Comparing minibinder edits against NapD

The target is the chaperone NapD from Enterobacterales.

Target sequence: MNNEWHVSGLMVQARPEKFPSLIPALLAIPETEIPTQDQQQGKLVVVMQAACSQRLLENIESVRNLDGVLAVSLVYHQQDEQGEVIA

Starting binder: SPRISREERARLLINELARFLKRNGDEDRGVELARRYFGDPEYRERFLRRLASYDPELAERVRRRLQ

Backbone model:
Amino acid sequence: MNNEWHVSGLMVQARPEKFPSLIPALLAIPETEIPTQDQQQGKLVVVMQAACSQRLLENIESVRNLDGVLAVSLVYHQQDEQGEVIA
Amino acid sequence: SPRISREERARLLINELARFLKRNGDEDRGVELARRYFGDPEYRERFLRRLASYDPELAERVRRRLQ
């Protein structure tokens, strides 16, 4: 089992009219999928994976910068857990 | 190609999709998501329980349609 792999779920709010361009842009991000969406309400779920936390955070930031994205909520992120050994 | 374990992926999807349905879902969407992502009965039951923690009546309606 590879413990270096990181995953996060995102709830994304975006302008409904931007969904046709937003979906391909999201799927172009490596290791990214869109389990469900609701264009009328302007919401979608994104799941991202990356080999390290820095790459994951960079990819999440790129989502925030996509045209039409209004908000990104992180729901599951390994960086919030701190072991006693890590300062 | 997913790099996380099947169990870890299922746990993530159960949490994310149940939360999505809390604010954005109806019975039809709940049935669709359960069929698409939770063919395994054990994962499907966990998804329905998580949904019920938010909306027990919605979860029951979805469960009935999945029979």

All structures and binding effects described here are predicted by computation, not measured in a laboratory.

Q: Each candidate edits the incumbent, the best binder so far. What does L12D do, given that Leu12, in the binder's first helix, rests against NapD's Val47 and Tyr76?

A: Predicted affinity is lower, so the starting design stays. The candidate has no reliable modelled placement, probably because burying a charge against this nonpolar patch is costly.

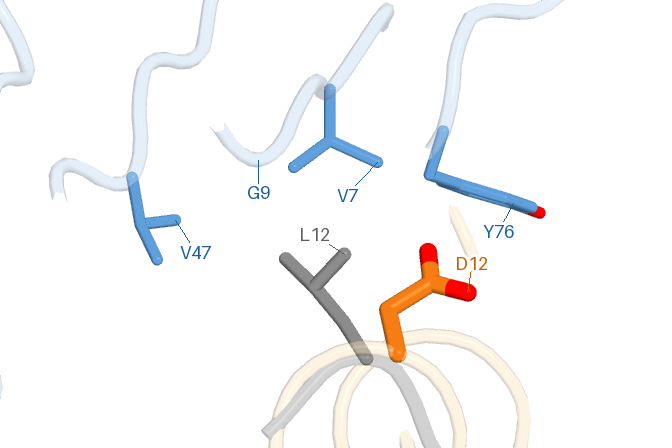
L12D overlaid on the incumbent's pose, with the old side chain gray, the new one orange and target residues Val7, Val47 and Tyr76 blue. Throughout, dashed lines are the polar contacts of just the one model drawn; only those that persist from model to model count as bonds in the text.

Q: Ile4, in the binder's opening loop, touches NapD's Trp5, Val7 and Gln49, and its backbone hydrogen-bonds to that glutamine. How does I4F fare?

A: The edit is predicted to be damaging and is dropped. The binder's position becomes uncertain; a rigid ring may fit poorly where isoleucine sits.

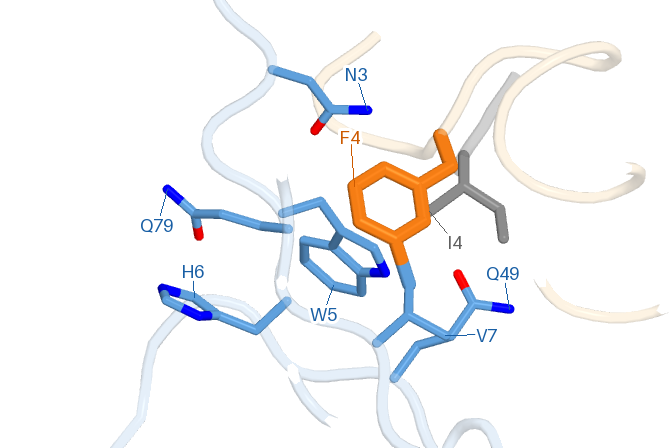
I4F beside target residues Trp5, Val7 and Gln49.

Q: What about R19F, where the binder's first-helix arginine lies against NapD's Val75?

A: The predicted effect is positive, and R19F is carried forward. Phe19 touches both Met11 and Val75 of NapD, a nonpolar pair that probably suits a ring better than a charge. Binder Glu16 gains a hydrogen bond to the target backbone, while binder Arg3 loses its bond to NapD's Gln49 and binder Leu17 leaves NapD's Thr36.

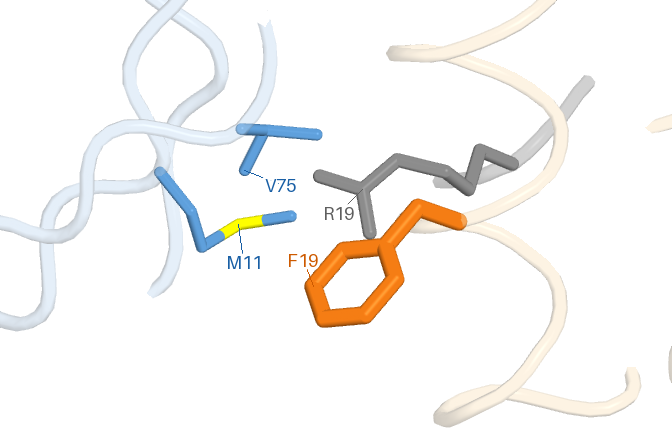
R19F with target residues Met11 and Val75.

Q: Tyr37, in the binder's second helix, leans on NapD's Pro35 and hydrogen-bonds to its backbone. What follows from Y37K?

A: Predicted affinity is much lower, so tyrosine stays. No dependable complex emerges, perhaps because flexible lysine cannot replace a flat ring against proline.

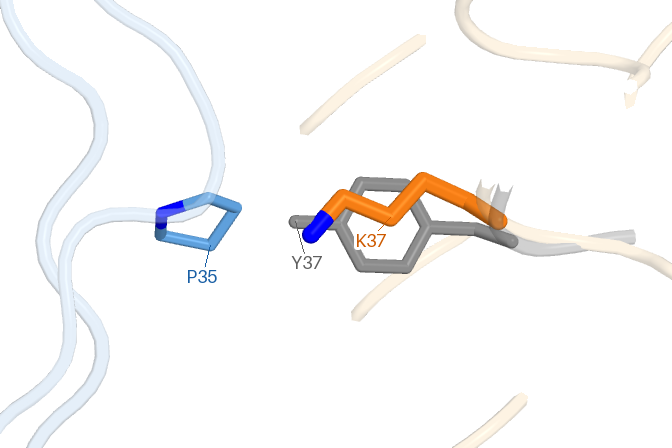
Y37K overlaid on the incumbent's pose near target Pro35.

Q: Binder Leu13 meets the same proline from the first helix. What does L13V do?

A: It is predicted to be strongly damaging and is discarded. The binding arrangement is unresolved. Valine branches right next to the backbone and may lack the shape to reach the proline.

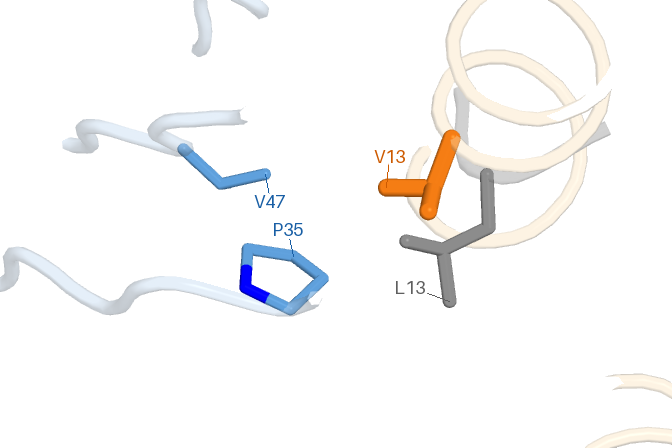
L13V placed on the incumbent's pose with target Pro35 and Val47.

Q: How does R3N affect the opening loop, where binder Arg3 lies against NapD's Trp5?

A: The predicted effect is strongly negative, and the incumbent holds. The candidate cannot be placed with confidence. Asparagine probably cannot cover the tryptophan ring as a long, positively charged arginine can.

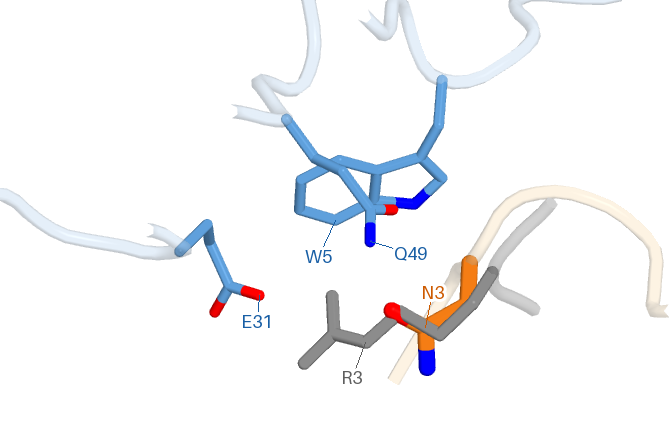
R3N near target residues Trp5, Glu31 and Gln49.

Q: Phe20, in the binder's first helix, sits among NapD's Met11, Thr36, Gln37, Asp38 and Val45. What happens with F20W?

A: Predicted affinity is far lower, so phenylalanine remains. No convincing pose is found, which suggests that the larger ring does not fit this site.

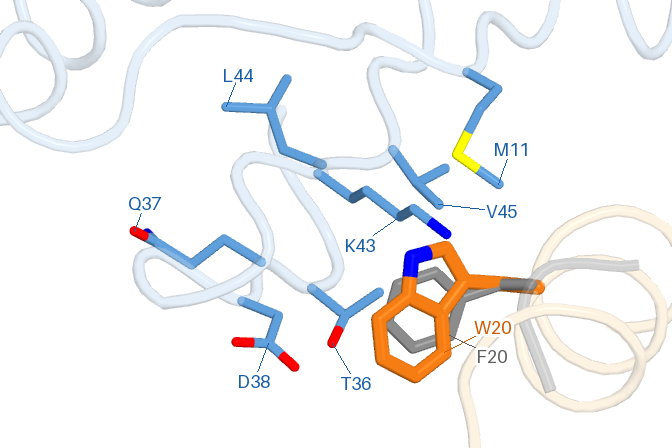
F20W among target residues Met11, Thr36, Gln37, Asp38 and Val45.

Q: What comes of R36N, when the binder's second-helix arginine hydrogen-bonds to the backbone of NapD's Pro35?

A: The edit is predicted to be damaging and is not kept. Asn36 makes no lasting target contact, probably because it is too short to span the gap.

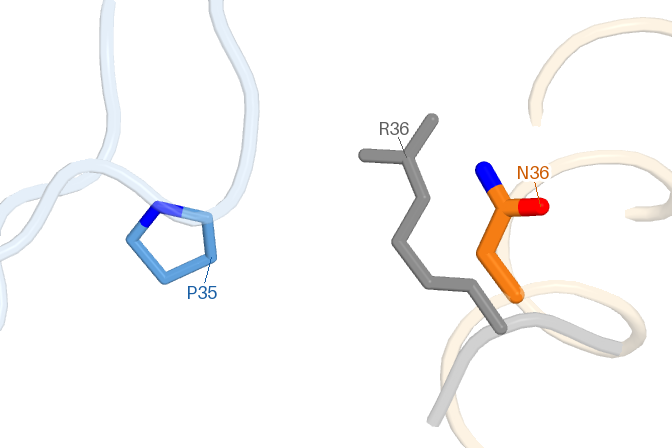
R36N beside target Pro35.

Q: Arg11, in the binder's first helix, only grazes NapD's Tyr76 and Gln78. How does R11L turn out?

A: Its predicted effect is strongly negative, leaving the incumbent in place. The modelled complex becomes unreliable, and arginine's faint contacts do not explain so large a loss.

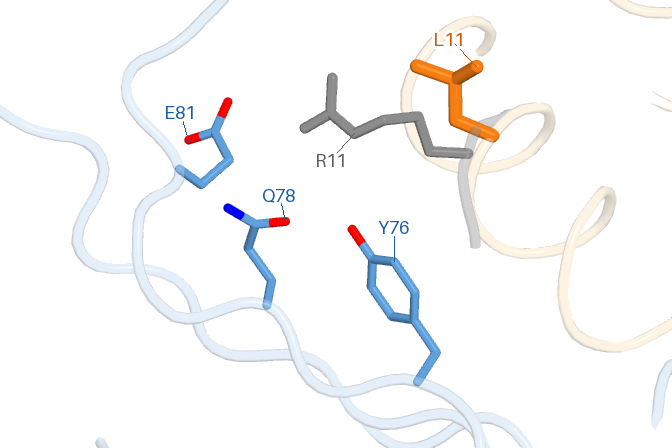
R11L overlaid on the incumbent's pose with target Tyr76, Gln78 and Glu81.

Q: Glu16, in the binder's first helix, touches NapD's Gly9, Val45 and Val75 and hydrogen-bonds to the target backbone at Leu10 and Tyr76. What does E16Y bring?

A: Much lower predicted affinity rules this candidate out. It has no trustworthy pose; a bulky ring plausibly holds the helix away from the target's strands.

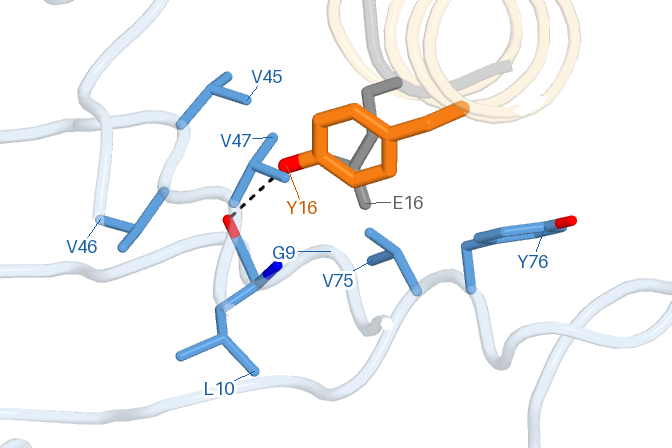
E16Y facing target residues Gly9, Leu10, Val45, Val75 and Tyr76.

Q: What happens when R3S replaces the binder's loop arginine resting on NapD's Trp5?

A: The edit is predicted to be severely damaging, so arginine stays. The binder's placement is again uncertain. Serine and asparagine are both short and neutral, suggesting that length, charge or both matter here.

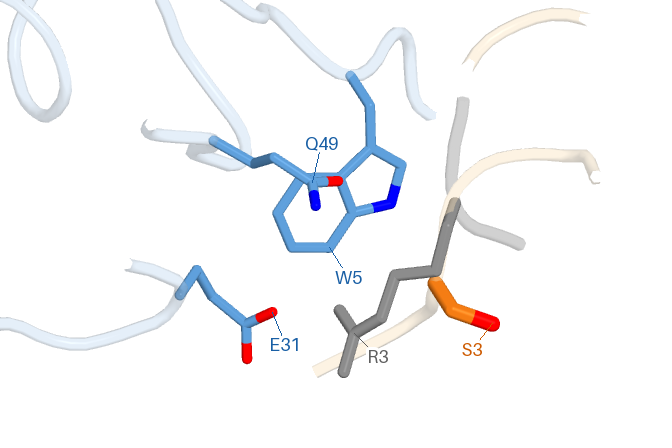
R3S near target residues Trp5, Glu31 and Gln49.

Q: Binder Glu16 still lies over NapD's Gly9, Val45 and Val75, with its hydrogen bonds to the target backbone. What does E16A bring?

A: Predicted affinity is much higher, and E16A joins R19F in the incumbent. Ala16 only brushes the two valines, but binder Arg11 now rests on NapD's Tyr76, and binder Phe20 gains contact and a backbone hydrogen bond with NapD's Lys43. A small residue probably lets the helix settle without burying a charge, which also fits the tyrosine result.

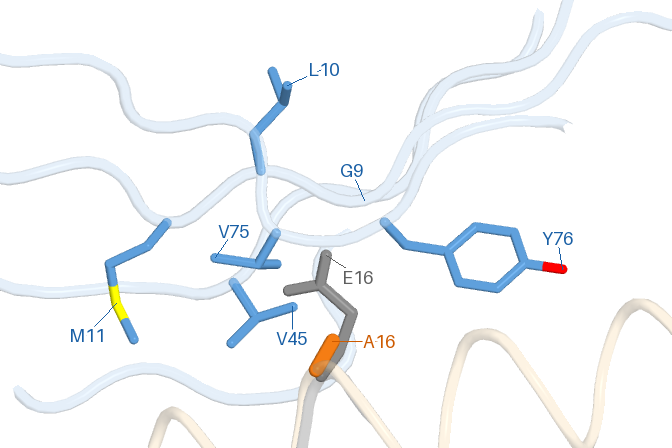
E16A facing target residues Gly9, Val45 and Val75.

Q: Arg9, in the binder's first helix, forms a salt bridge with NapD's Glu33. How does R9N fare?

A: It is predicted to be tolerated, with no clear gain, so the incumbent stands. Asn9 has no persistent target contact, and binder Phe20 trades NapD's Met11 for Leu44. The bridge may add little, as is common when water competes for both charges.

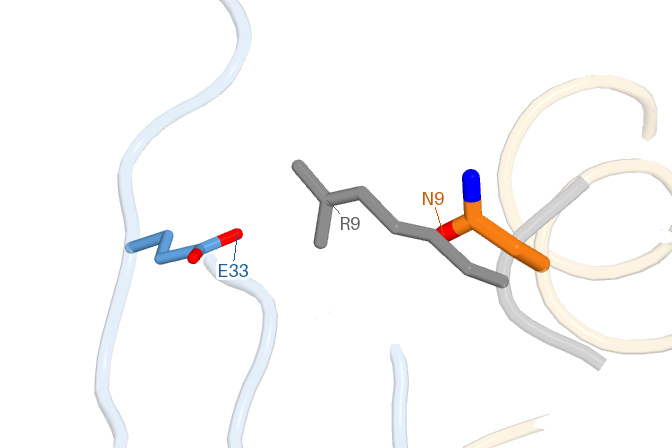
R9N beside target Glu33.

Q: What is the effect of L12V, with binder Leu12 now touching NapD's Val7, Val47 and Tyr76?

A: The edit is predicted to be advantageous and is kept. Val12 retains those partners, while binder Glu8 and Leu17 reach NapD's Tyr76 and Val45, respectively, and the backbone of binder Arg3 bonds to NapD's Gln49 again. Unlike aspartate, valine keeps the patch nonpolar, and its compactness may let neighbours approach.

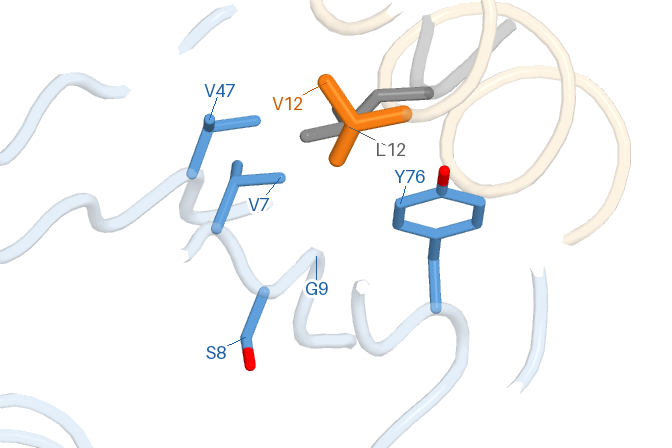
L12V against target residues Val7, Val47 and Tyr76.

Q: And L13I, at the neighbouring binder leucine that meets NapD's Pro35?

A: The predicted effect is strongly negative, so leucine is retained. Ile13 makes no stable target contact. Binder Glu8 also loses NapD's Tyr76, and binder Phe20 loses NapD's Gln37 and the hydrogen bond to Lys43. Isoleucine shares valine's early branch, so shape seems to matter more here than nonpolar character alone.

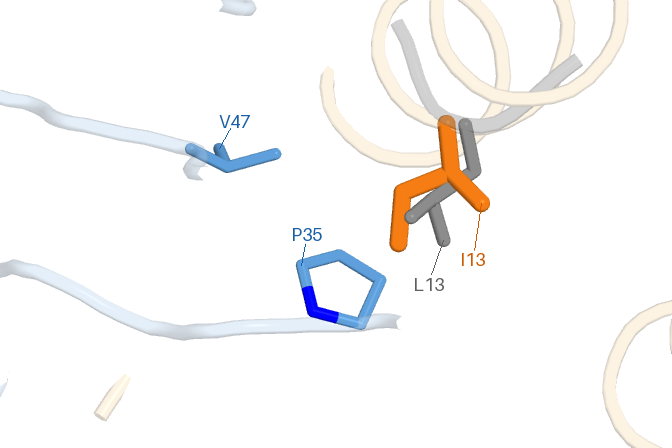
L13I with target residues Pro35 and Val47.

Q: Binder Tyr37 still offers NapD's Pro35 both a ring and a hydrogen bond. What does Y37F do?

A: Predicted affinity is about unchanged, and the edit is not adopted. Phe37 keeps the ring contact, while binder Arg36 takes up a hydrogen bond to the proline's backbone and binder Ile4 loses its bond to NapD's Gln49. Set beside the lysine result, this suggests that the ring matters more than the hydroxyl.

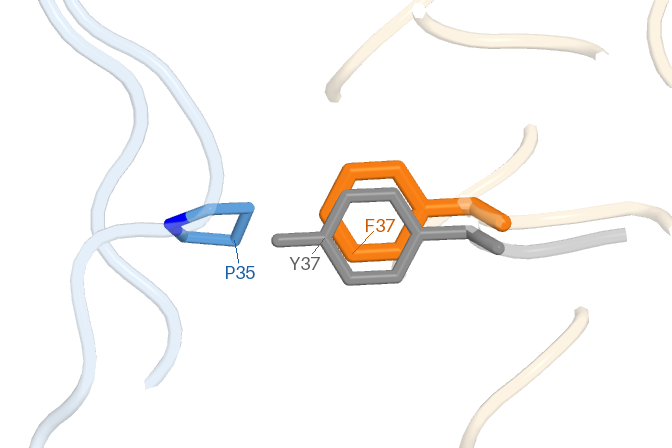
Y37F beside target Pro35.

Q: Asn24, late in the binder's first helix, has no consistent target contact in the incumbent. What comes of N24T?

A: Predicted affinity is higher, making this candidate the incumbent. Thr24 touches NapD's Gln41 and Lys43, and its backbone hydrogen-bonds to that glutamine. Binder Arg23 also reaches the lysine, though binder Phe20 loses its bond there and binder Asp26 nears NapD's like-charged Asp38. The added contacts presumably outweigh these costs.

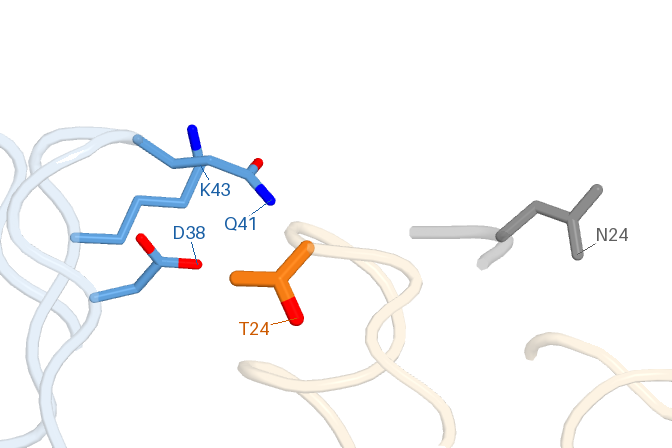
N24T, with the previous binder overlaid on the new pose, near target Asp38, Gln41 and Lys43.

The best design overall carries L12V, E16A, R19F and N24T. Its interface is confidently modelled, and its predicted affinity is much higher than that of the starting binder.

Final binder: SPRISREERARVLINALAFFLKRTGDEDRGVELARRYFGDPEYRERFLRRLASYDPELAERVRRRLQ

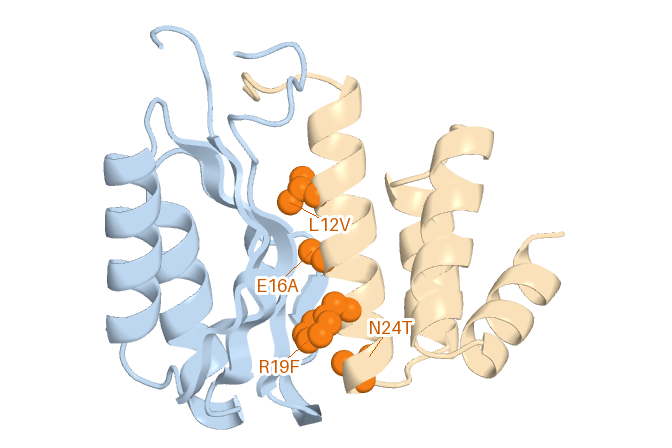
The final complex, with the target pale blue, the binder pale orange and the side chains changed by L12V, E16A, R19F and N24T as orange spheres.

The predictions favor a helix that lays a closely fitted, largely nonpolar face on NapD's strands. On the binder, that means compact valine at 12, leucine at 13, small alanine at 16 and phenylalanine at both 19 and 20. Around this core they favor Arg3 against NapD's Trp5, isoleucine at 4, threonine at 24, arginines at 11 and 36, and an aromatic ring at 37 against NapD's Pro35. The binder's Arg9 salt bridge and Tyr37 hydroxyl each appear dispensable.

They argue against negative charge at binder positions 12 and 16, bulkier aromatic replacements at 4, 16 and 20, early-branching side chains at 13, short polar residues at 3 and 36, leucine at 11 and lysine at 37.